The target was a bacterial CRM domain-containing protein.

Target sequence: MPELNSKQISHLRALGHNLNPVVMIGNNGLTDTVLKEIEVSLKAHELIKIKVFGDDRAARVSMLQEICEKTHATAIHHIGKQLVIYRQGENPKISFA

Starting minibinder sequence: DIRPHSYEVESKEGIELFLIFEEINGEYYVAYVVYDEDGEVIEKARAKVSKEVYKKLDENKEKVAKEILEAHKNGKAEEVFKKYVNQ

Predicted structure:
């Protein structure tokens, strides 16, 4: 997957603000079931928002890194308890100018 | 610039407002989101707008964002936002 430049990341961040979370991560953390849900959501939407319950920001930073490593997604934005990730599909739905 | 982007304004208290411009399938949207110091969403609103309103707000985004953030402090952010998007 080609690396995103700063303009592309800015574009995705703008789109990300209006997303509703499609994956919720609770006390059981990043389970195999959650990873499968993230994978399905990335295939369907390419740009997704994940909400992580809990107050531990360092854990959320580590979780975002693990998610992106395992799903081959790019981290777009981390605002509080919201994580936004992107993975371009074979038939891209988000165009960049 | 009509392409999706955002403009951020931060208060001295660490509250952040993003004024967000979106073009999706030929439709134009303007929104704002206010985050607290911990990054939790305090309030937000979104409206579909004409291309003309979209460009006018984008050309004035610093003023618009600052006015909405100030209005948030008085509980009037959405009221001010609606005046801008309904012009």
């Amino acid at each position: 997957m080609p690396e995103l430049n700063s303009k592309q990341i800015s574009h995705l961040r703008a789109l990300g603000h209006n997303l509703n979370p499609v994956v919720m991560i609770g006390n059981n953390g990043l389970t195999d079931t959650v990873l499968k849900e993230i994978e399905v959501s990335l295939k369907a939407h390419e740009l997704i928002k994940i909400k992580v319950f809990g107050d531990d920001r360092a854990a959320r930073v580590s979780m975002l890194q693990e998610i992106c490593e395992k799903t081959h997604a790019t981290a777009i934005h981390h605002i509080g308890k919201q994580l936004v990730i992107y993975r371009q599909g074979e038939n891209p739905k988000i165009s960049f100018a | 610039d009509i392409r999706p982007h955002s403009y951020e304004v931060e208060s001295k208290e660490g509250i952040e407002l993003f004024l967000i411009f979106e073009e999706i399938n030929g439709e134009y949207y303007v929104a704002y989101v206010v985050y607290d110091e911990d990054g939790e969403v305090i309030e937000k609103a979104r409206a579909k707008v004409s291309k003309e309103v979209y460009k006018k707000l984008d050309e004035n985004k610093e003023k618009v964002a600052k006015e909405i953030l100030e209005a948030h402090k008085n509980g009037k952010a959405e009221e001010v936002f609606k005046k801008y998007v309904n012009q």

All structures and outcomes below reflect a prediction model's view of the interface, and none was measured in the laboratory.

The first design carried R46→I, in strand 4 of the binder. The starting sequence could not be placed reliably on the target, so R46 had no assignable contacts. The prediction suggested that R46→I may render the binder less potent at binding the target. The variant also lacked a reliable placement, leaving no contacts to explain the decline, and the starting binder remained the parent sequence.

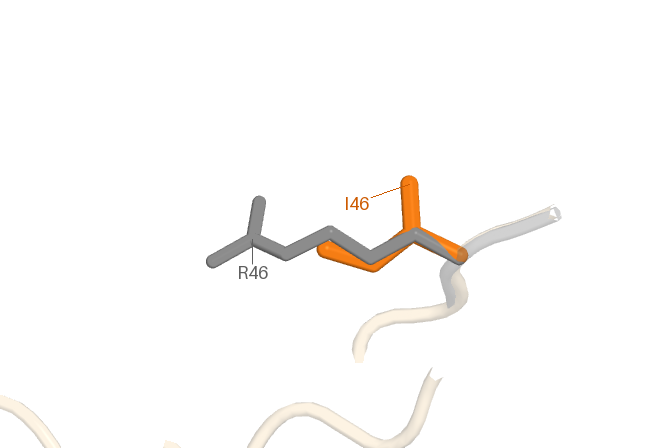
Binder R46→I, with the old binder laid onto the new pose, the old side chain gray and the new one orange; target residues, otherwise blue, are too distant to be drawn. The close-ups each come from a single predicted structure, whose polar contacts are dashed; a bond that most other predictions lack is treated as absent in the text.

F18→P replaced an aromatic residue in strand 2, likewise without assignable contacts. Predicted affinity increased greatly relative to the parent sequence. The binder now adopted a defined pose, with P18 resting against target H17. Proline's compact ring may fit there better than a phenyl group, or its constrained backbone may reshape the strand favorably. This design became the parent sequence.

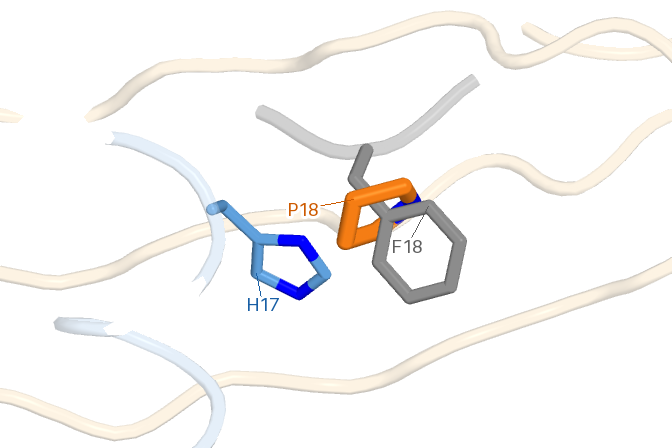
Binder F18→P, shown with target H17.

E16→D shortened a strand 2 side chain that formed a hydrogen bond with target H77. Per the model, the mutation probably impaired recognition of the target. D16 kept the hydrogen bond, but binder I20 lost its packing against target A14. Reaching the same histidine with a shorter side chain may have shifted the strand at the expense of that nonpolar contact. E16 was retained.

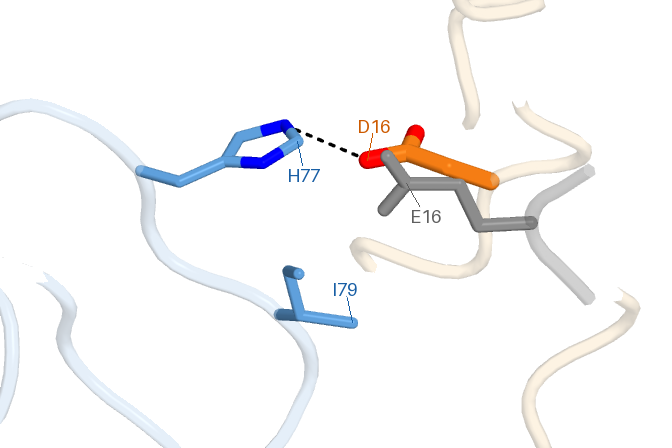
Binder E16→D, shown with target H77 and I79.

P4→A/S6→E changed two positions in strand 1. P4 had lain against target H11 and L15, while S6 had made a backbone hydrogen bond with target S10 and touched target A14. The pair was predicted to make the binder more potent at binding the target. A4 formed a backbone hydrogen bond with target H11, and E6 kept the bond to target S10 while packing against R13 and hydrogen bonding to H17. Binder E8 gave up its salt bridge with target R13, its bond to H17 and its packing on H77, and instead hydrogen bonded to H77. Alanine restores the amide hydrogen that proline lacks, and glutamate reaches farther than serine, so either could have helped. Both mutations were carried forward.

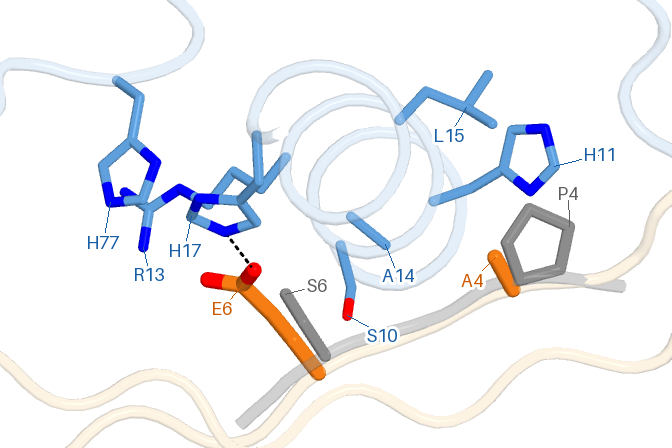
Binder P4→A/S6→E, shown with target S10, H11, R13, A14, L15, H17 and H77.

R3→I altered a strand 1 residue that packed against A97, at the target's C-terminus. Computed affinity decreased sharply relative to the parent sequence. I3 only grazed target A97, the backbone hydrogen bonds from binder A4 and E6 to target H11 and S10 disappeared, and binder I20 left target A14. New contacts, from binder I2 to target H11 and from binder D38 to target K81, did not compensate. In this sequence, strand 1 appeared to have slipped on the target helix. The mutation was discarded.

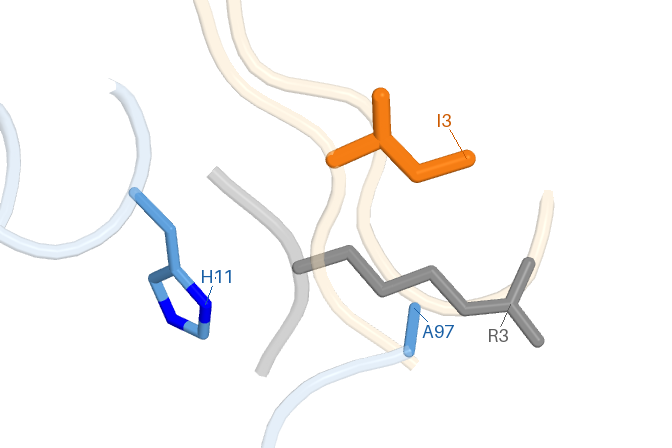
Binder R3→I, shown with target H11 and A97.

G39→Q added a side chain to a loop glycine that made a backbone hydrogen bond with target Q82. According to the model, recognition was probably severely impaired. No dependable pose remained. Glycine fits tight spaces and adopts backbone angles unfavorable to other residues, and this loop may have needed either property. G39 was retained.

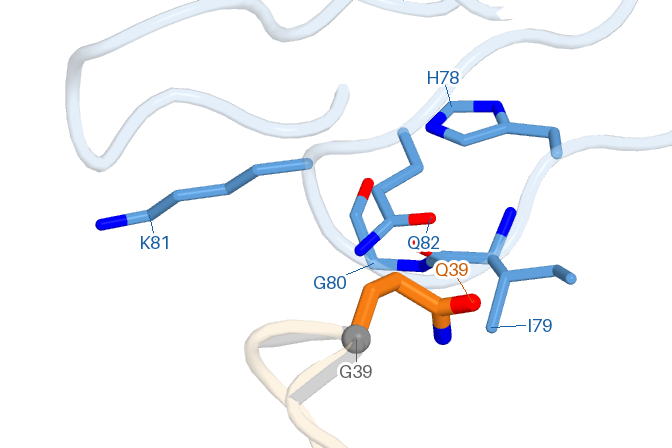
Binder G39→Q laid onto the parent pose, with target H78, I79, G80, K81 and Q82.

E6→A truncated the glutamate that packed against target R13 and hydrogen bonded to H17, alongside its backbone bond with S10. The prediction indicated that this may leave the binder far less potent at binding. A6 preserved the backbone bond and touched target A14. Binder E8 regained its salt bridge with target R13 and traded its hydrogen bond to H77 for packing, while binder E16 bonded to that histidine. These rearrangements apparently could not replace the glutamate side chain, which suggested that it had contributed to the gain from P4→A/S6→E. The parent sequence was unchanged.

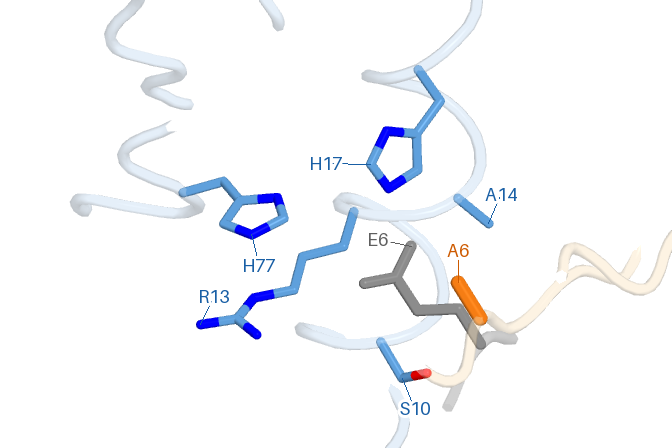
Binder E6→A, shown with target S10, R13, A14, H17 and H77.

Y35→G removed a strand 3 side chain that hydrogen bonded to target H17 and packed against both H17 and I79. Modelled affinity fell far below that of the parent sequence, and the binder could no longer be positioned with confidence. Tyrosine probably linked the target's helix and strand through its ring and hydroxyl, although glycine may also have destabilized the binder's own sheet. Y35 was kept.

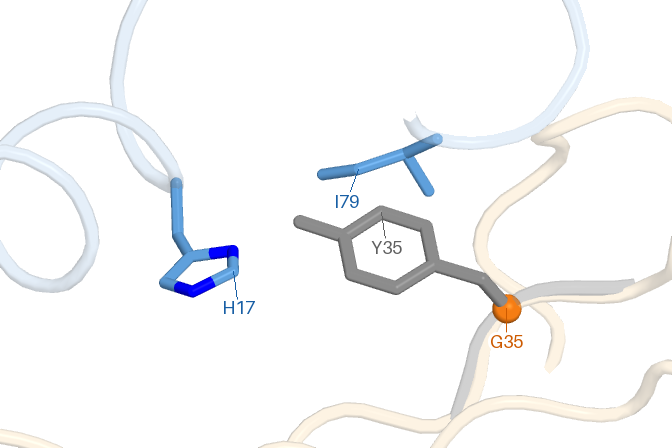
Binder Y35→G laid onto the parent pose, with target H17 and I79.

E6→K reversed the charge of the residue contacting target S10, R13 and H17. Per the model, it probably weakened recognition greatly. The variant had no well-defined binding mode. Lysine beside target R13 would plausibly be repelled, and, as with alanine, the carboxylate that bonded to target H17 was gone. The mutation was not adopted.

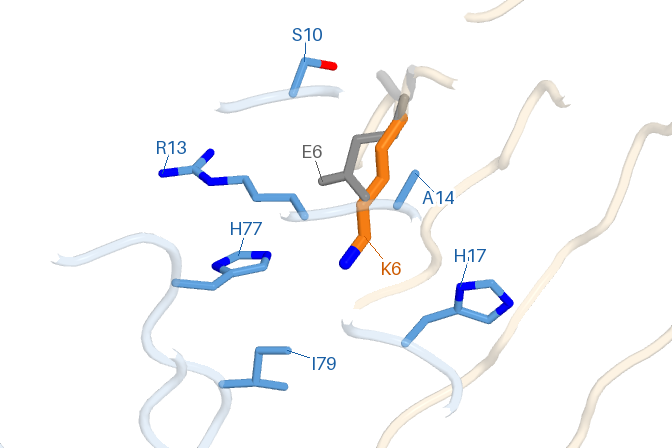
Binder E6→K, shown with target S10, R13, A14, H17, H77 and I79.

E6→A/E10→V again removed the glutamate facing target R13 and H17, together with a strand 1 glutamate that had no persistent target contact. The combination was expected to render the binder less potent at binding than the parent sequence. A6 touched target A14 without the backbone bond to S10, and V10 made no steady contact. Binder E8 and E22 gained hydrogen bonds to target H17 and N18, respectively, and binder I15 packed against target H77, while binder I20 lost target A14. The decline was milder than with E6→A alone, perhaps through an indirect effect of valine, which favors strands. Neither mutation was kept.

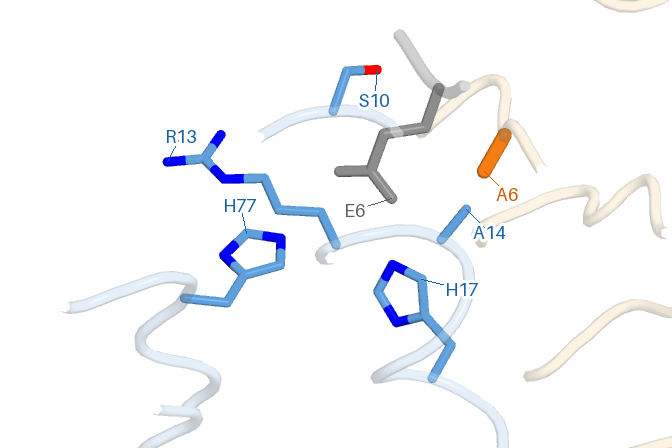
Binder E6→A from the double mutant, shown with target S10, R13, A14, H17 and H77.

G39→L placed a hydrophobic residue at the loop position whose backbone bonded to target Q82. Predicted affinity dropped steeply relative to the parent sequence. As with glutamine, no reliable pose emerged, which pointed to size or backbone geometry more than polarity. The design was set aside.

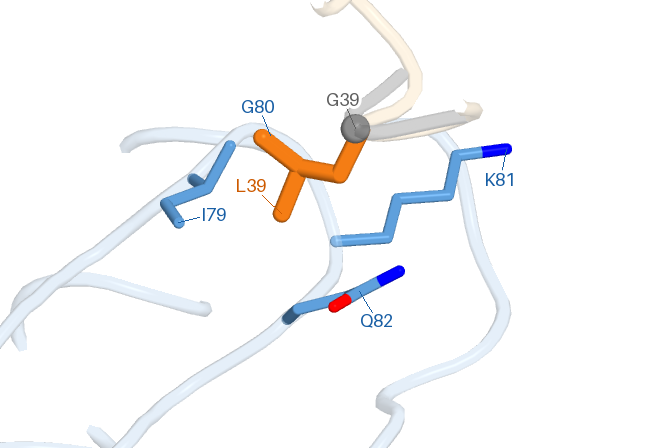
Binder G39→L laid onto the parent pose, with target I79, G80, K81 and Q82.

G39→E introduced a negative charge at the same glycine beside target Q82. In the model's view, recognition probably suffered heavily. The placement was again uncertain, so any attraction to nearby target K81 seemed insufficient to offset the loss of glycine. The parent sequence stood.

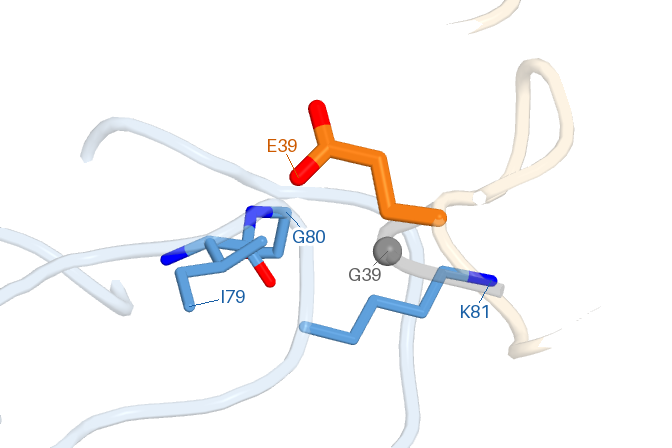
Binder G39→E, shown with target I79, G80 and K81.

G39→D exchanged that glycine, the partner of target Q82, for a shorter acidic residue common in turns. This was predicted to make the binder much less potent at binding, and no trustworthy pose was found. Amide, hydrophobic and acidic replacements had all behaved alike, consistent with a need for glycine itself, which stayed in place.

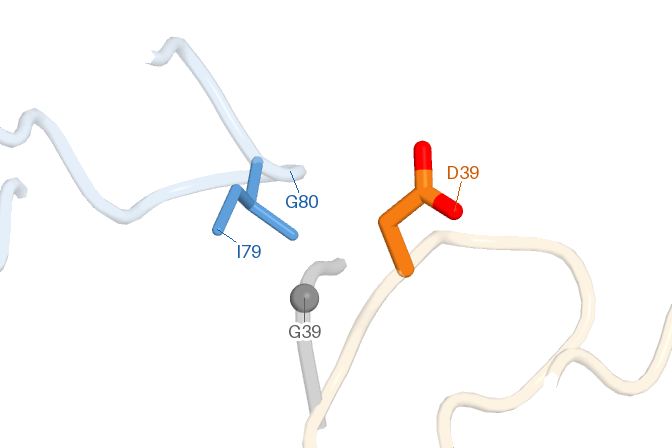
Binder G39→D, shown with target I79 and G80.

E16→P changed a strand 2 residue that, in the current parent sequence, only brushed target H78 and I79. Computed affinity increased. P16 packed against target I79, binder E8 gained a salt bridge with target R13 and packing on H77, and binder D38 formed a salt bridge with target K81. The backbone bond from binder G39 to target Q82 was lost, suggesting that glycine's value lay elsewhere. A rigid, nonpolar ring probably suited target I79 better than either acidic residue tried here. This design became the parent sequence.

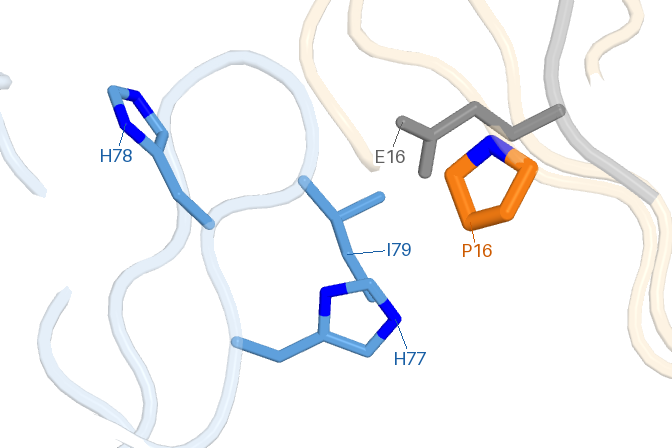
Binder E16→P, shown with target H77, H78 and I79.

P18→G/E40→R replaced the proline lying against target H17 and a loop glutamate that formed a salt bridge with target K51 and a hydrogen bond with Q82. Per the model, the pair probably impaired recognition severely. The binder lost its defined pose. Glycine may have sacrificed packing and rigidity, and arginine may have been repelled by target K51, but the two effects could not be separated. Both mutations were dropped.

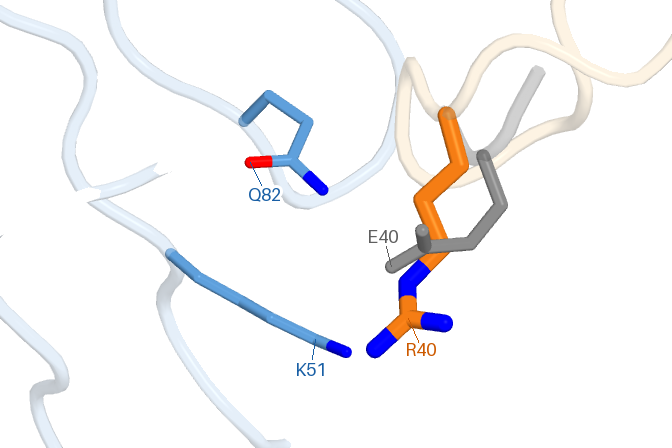
Binder E40→R from the double mutant, laid onto the parent pose, with target K51 and Q82.

R3→I/G14→D changed the arginine packed against target A97 and a loop glycine that shared a main-chain hydrogen bond with target G80. The prediction suggested that the pair may leave the binder about equally potent at binding. I3 packed against target A97, D14 made packing contact and a salt bridge with target R57 in place of the G80 bond, and binder E6 also touched target A14. The salt bridge may have offset a cost of R3→I, although the parent sequence had also acquired P16 since that mutation was tested alone. The pair was not carried forward.

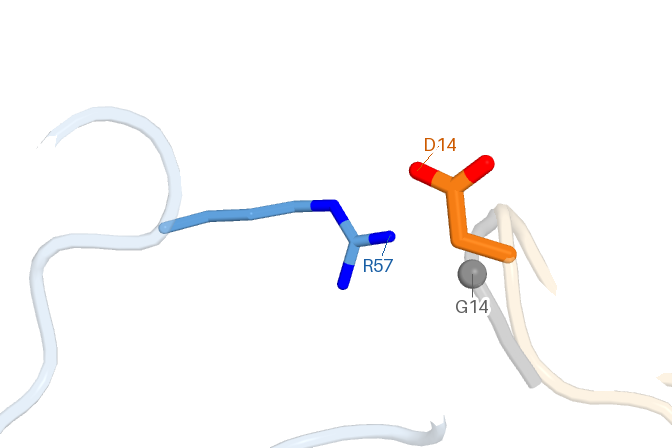
Binder G14→D from the double mutant, shown with target R57.

The best design overall was P4→A/S6→E/E16→P/F18→P, which had a confidently modelled interface and was predicted to bind far better than the starting sequence.

Final sequence: DIRAHEYEVESKEGIPLPLIFEEINGEYYVAYVVYDEDGEVIEKARAKVSKEVYKKLDENKEKVAKEILEAHKNGKAEEVFKKYVNQ

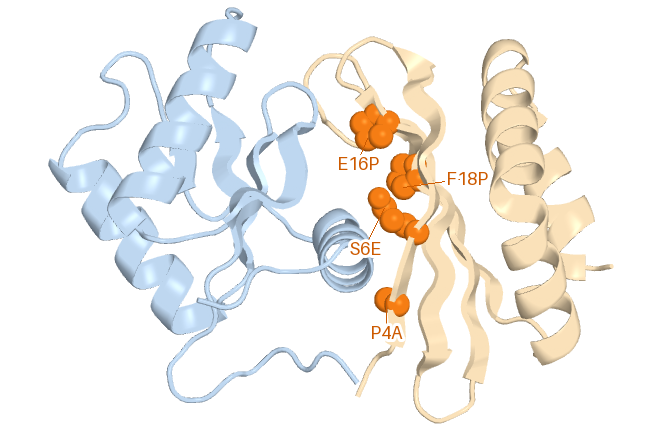
The final complex, with the target pale blue, the binder pale orange and the side chains that differ from the start as orange spheres.

Overall, the predictions favored a binder spanning the target's helical face from S10 to H17 and its segment from H77 to Q82. In binder strand 1, they favored backbone hydrogen bonds from A4 and E6 to target H11 and S10, with glutamates at positions 6 and 8 to engage target R13, H17 and H77. At the center, they favored nonpolar packing by binder P16, P18 and I20 against target I79, H17 and A14, with binder Y35 bridging target H17 and I79. In the binder loop, acidic D38 and E40 paired with target K81 and K51, on either side of a glycine at position 39. The predictions disfavored every replacement tried for binder G39, alanine or lysine at position 6, aspartate at position 16, removal of the Y35 side chain, and P18→G/E40→R. Arginine remained the safer choice at binder position 3, where isoleucine was tolerated only alongside D14 and P16.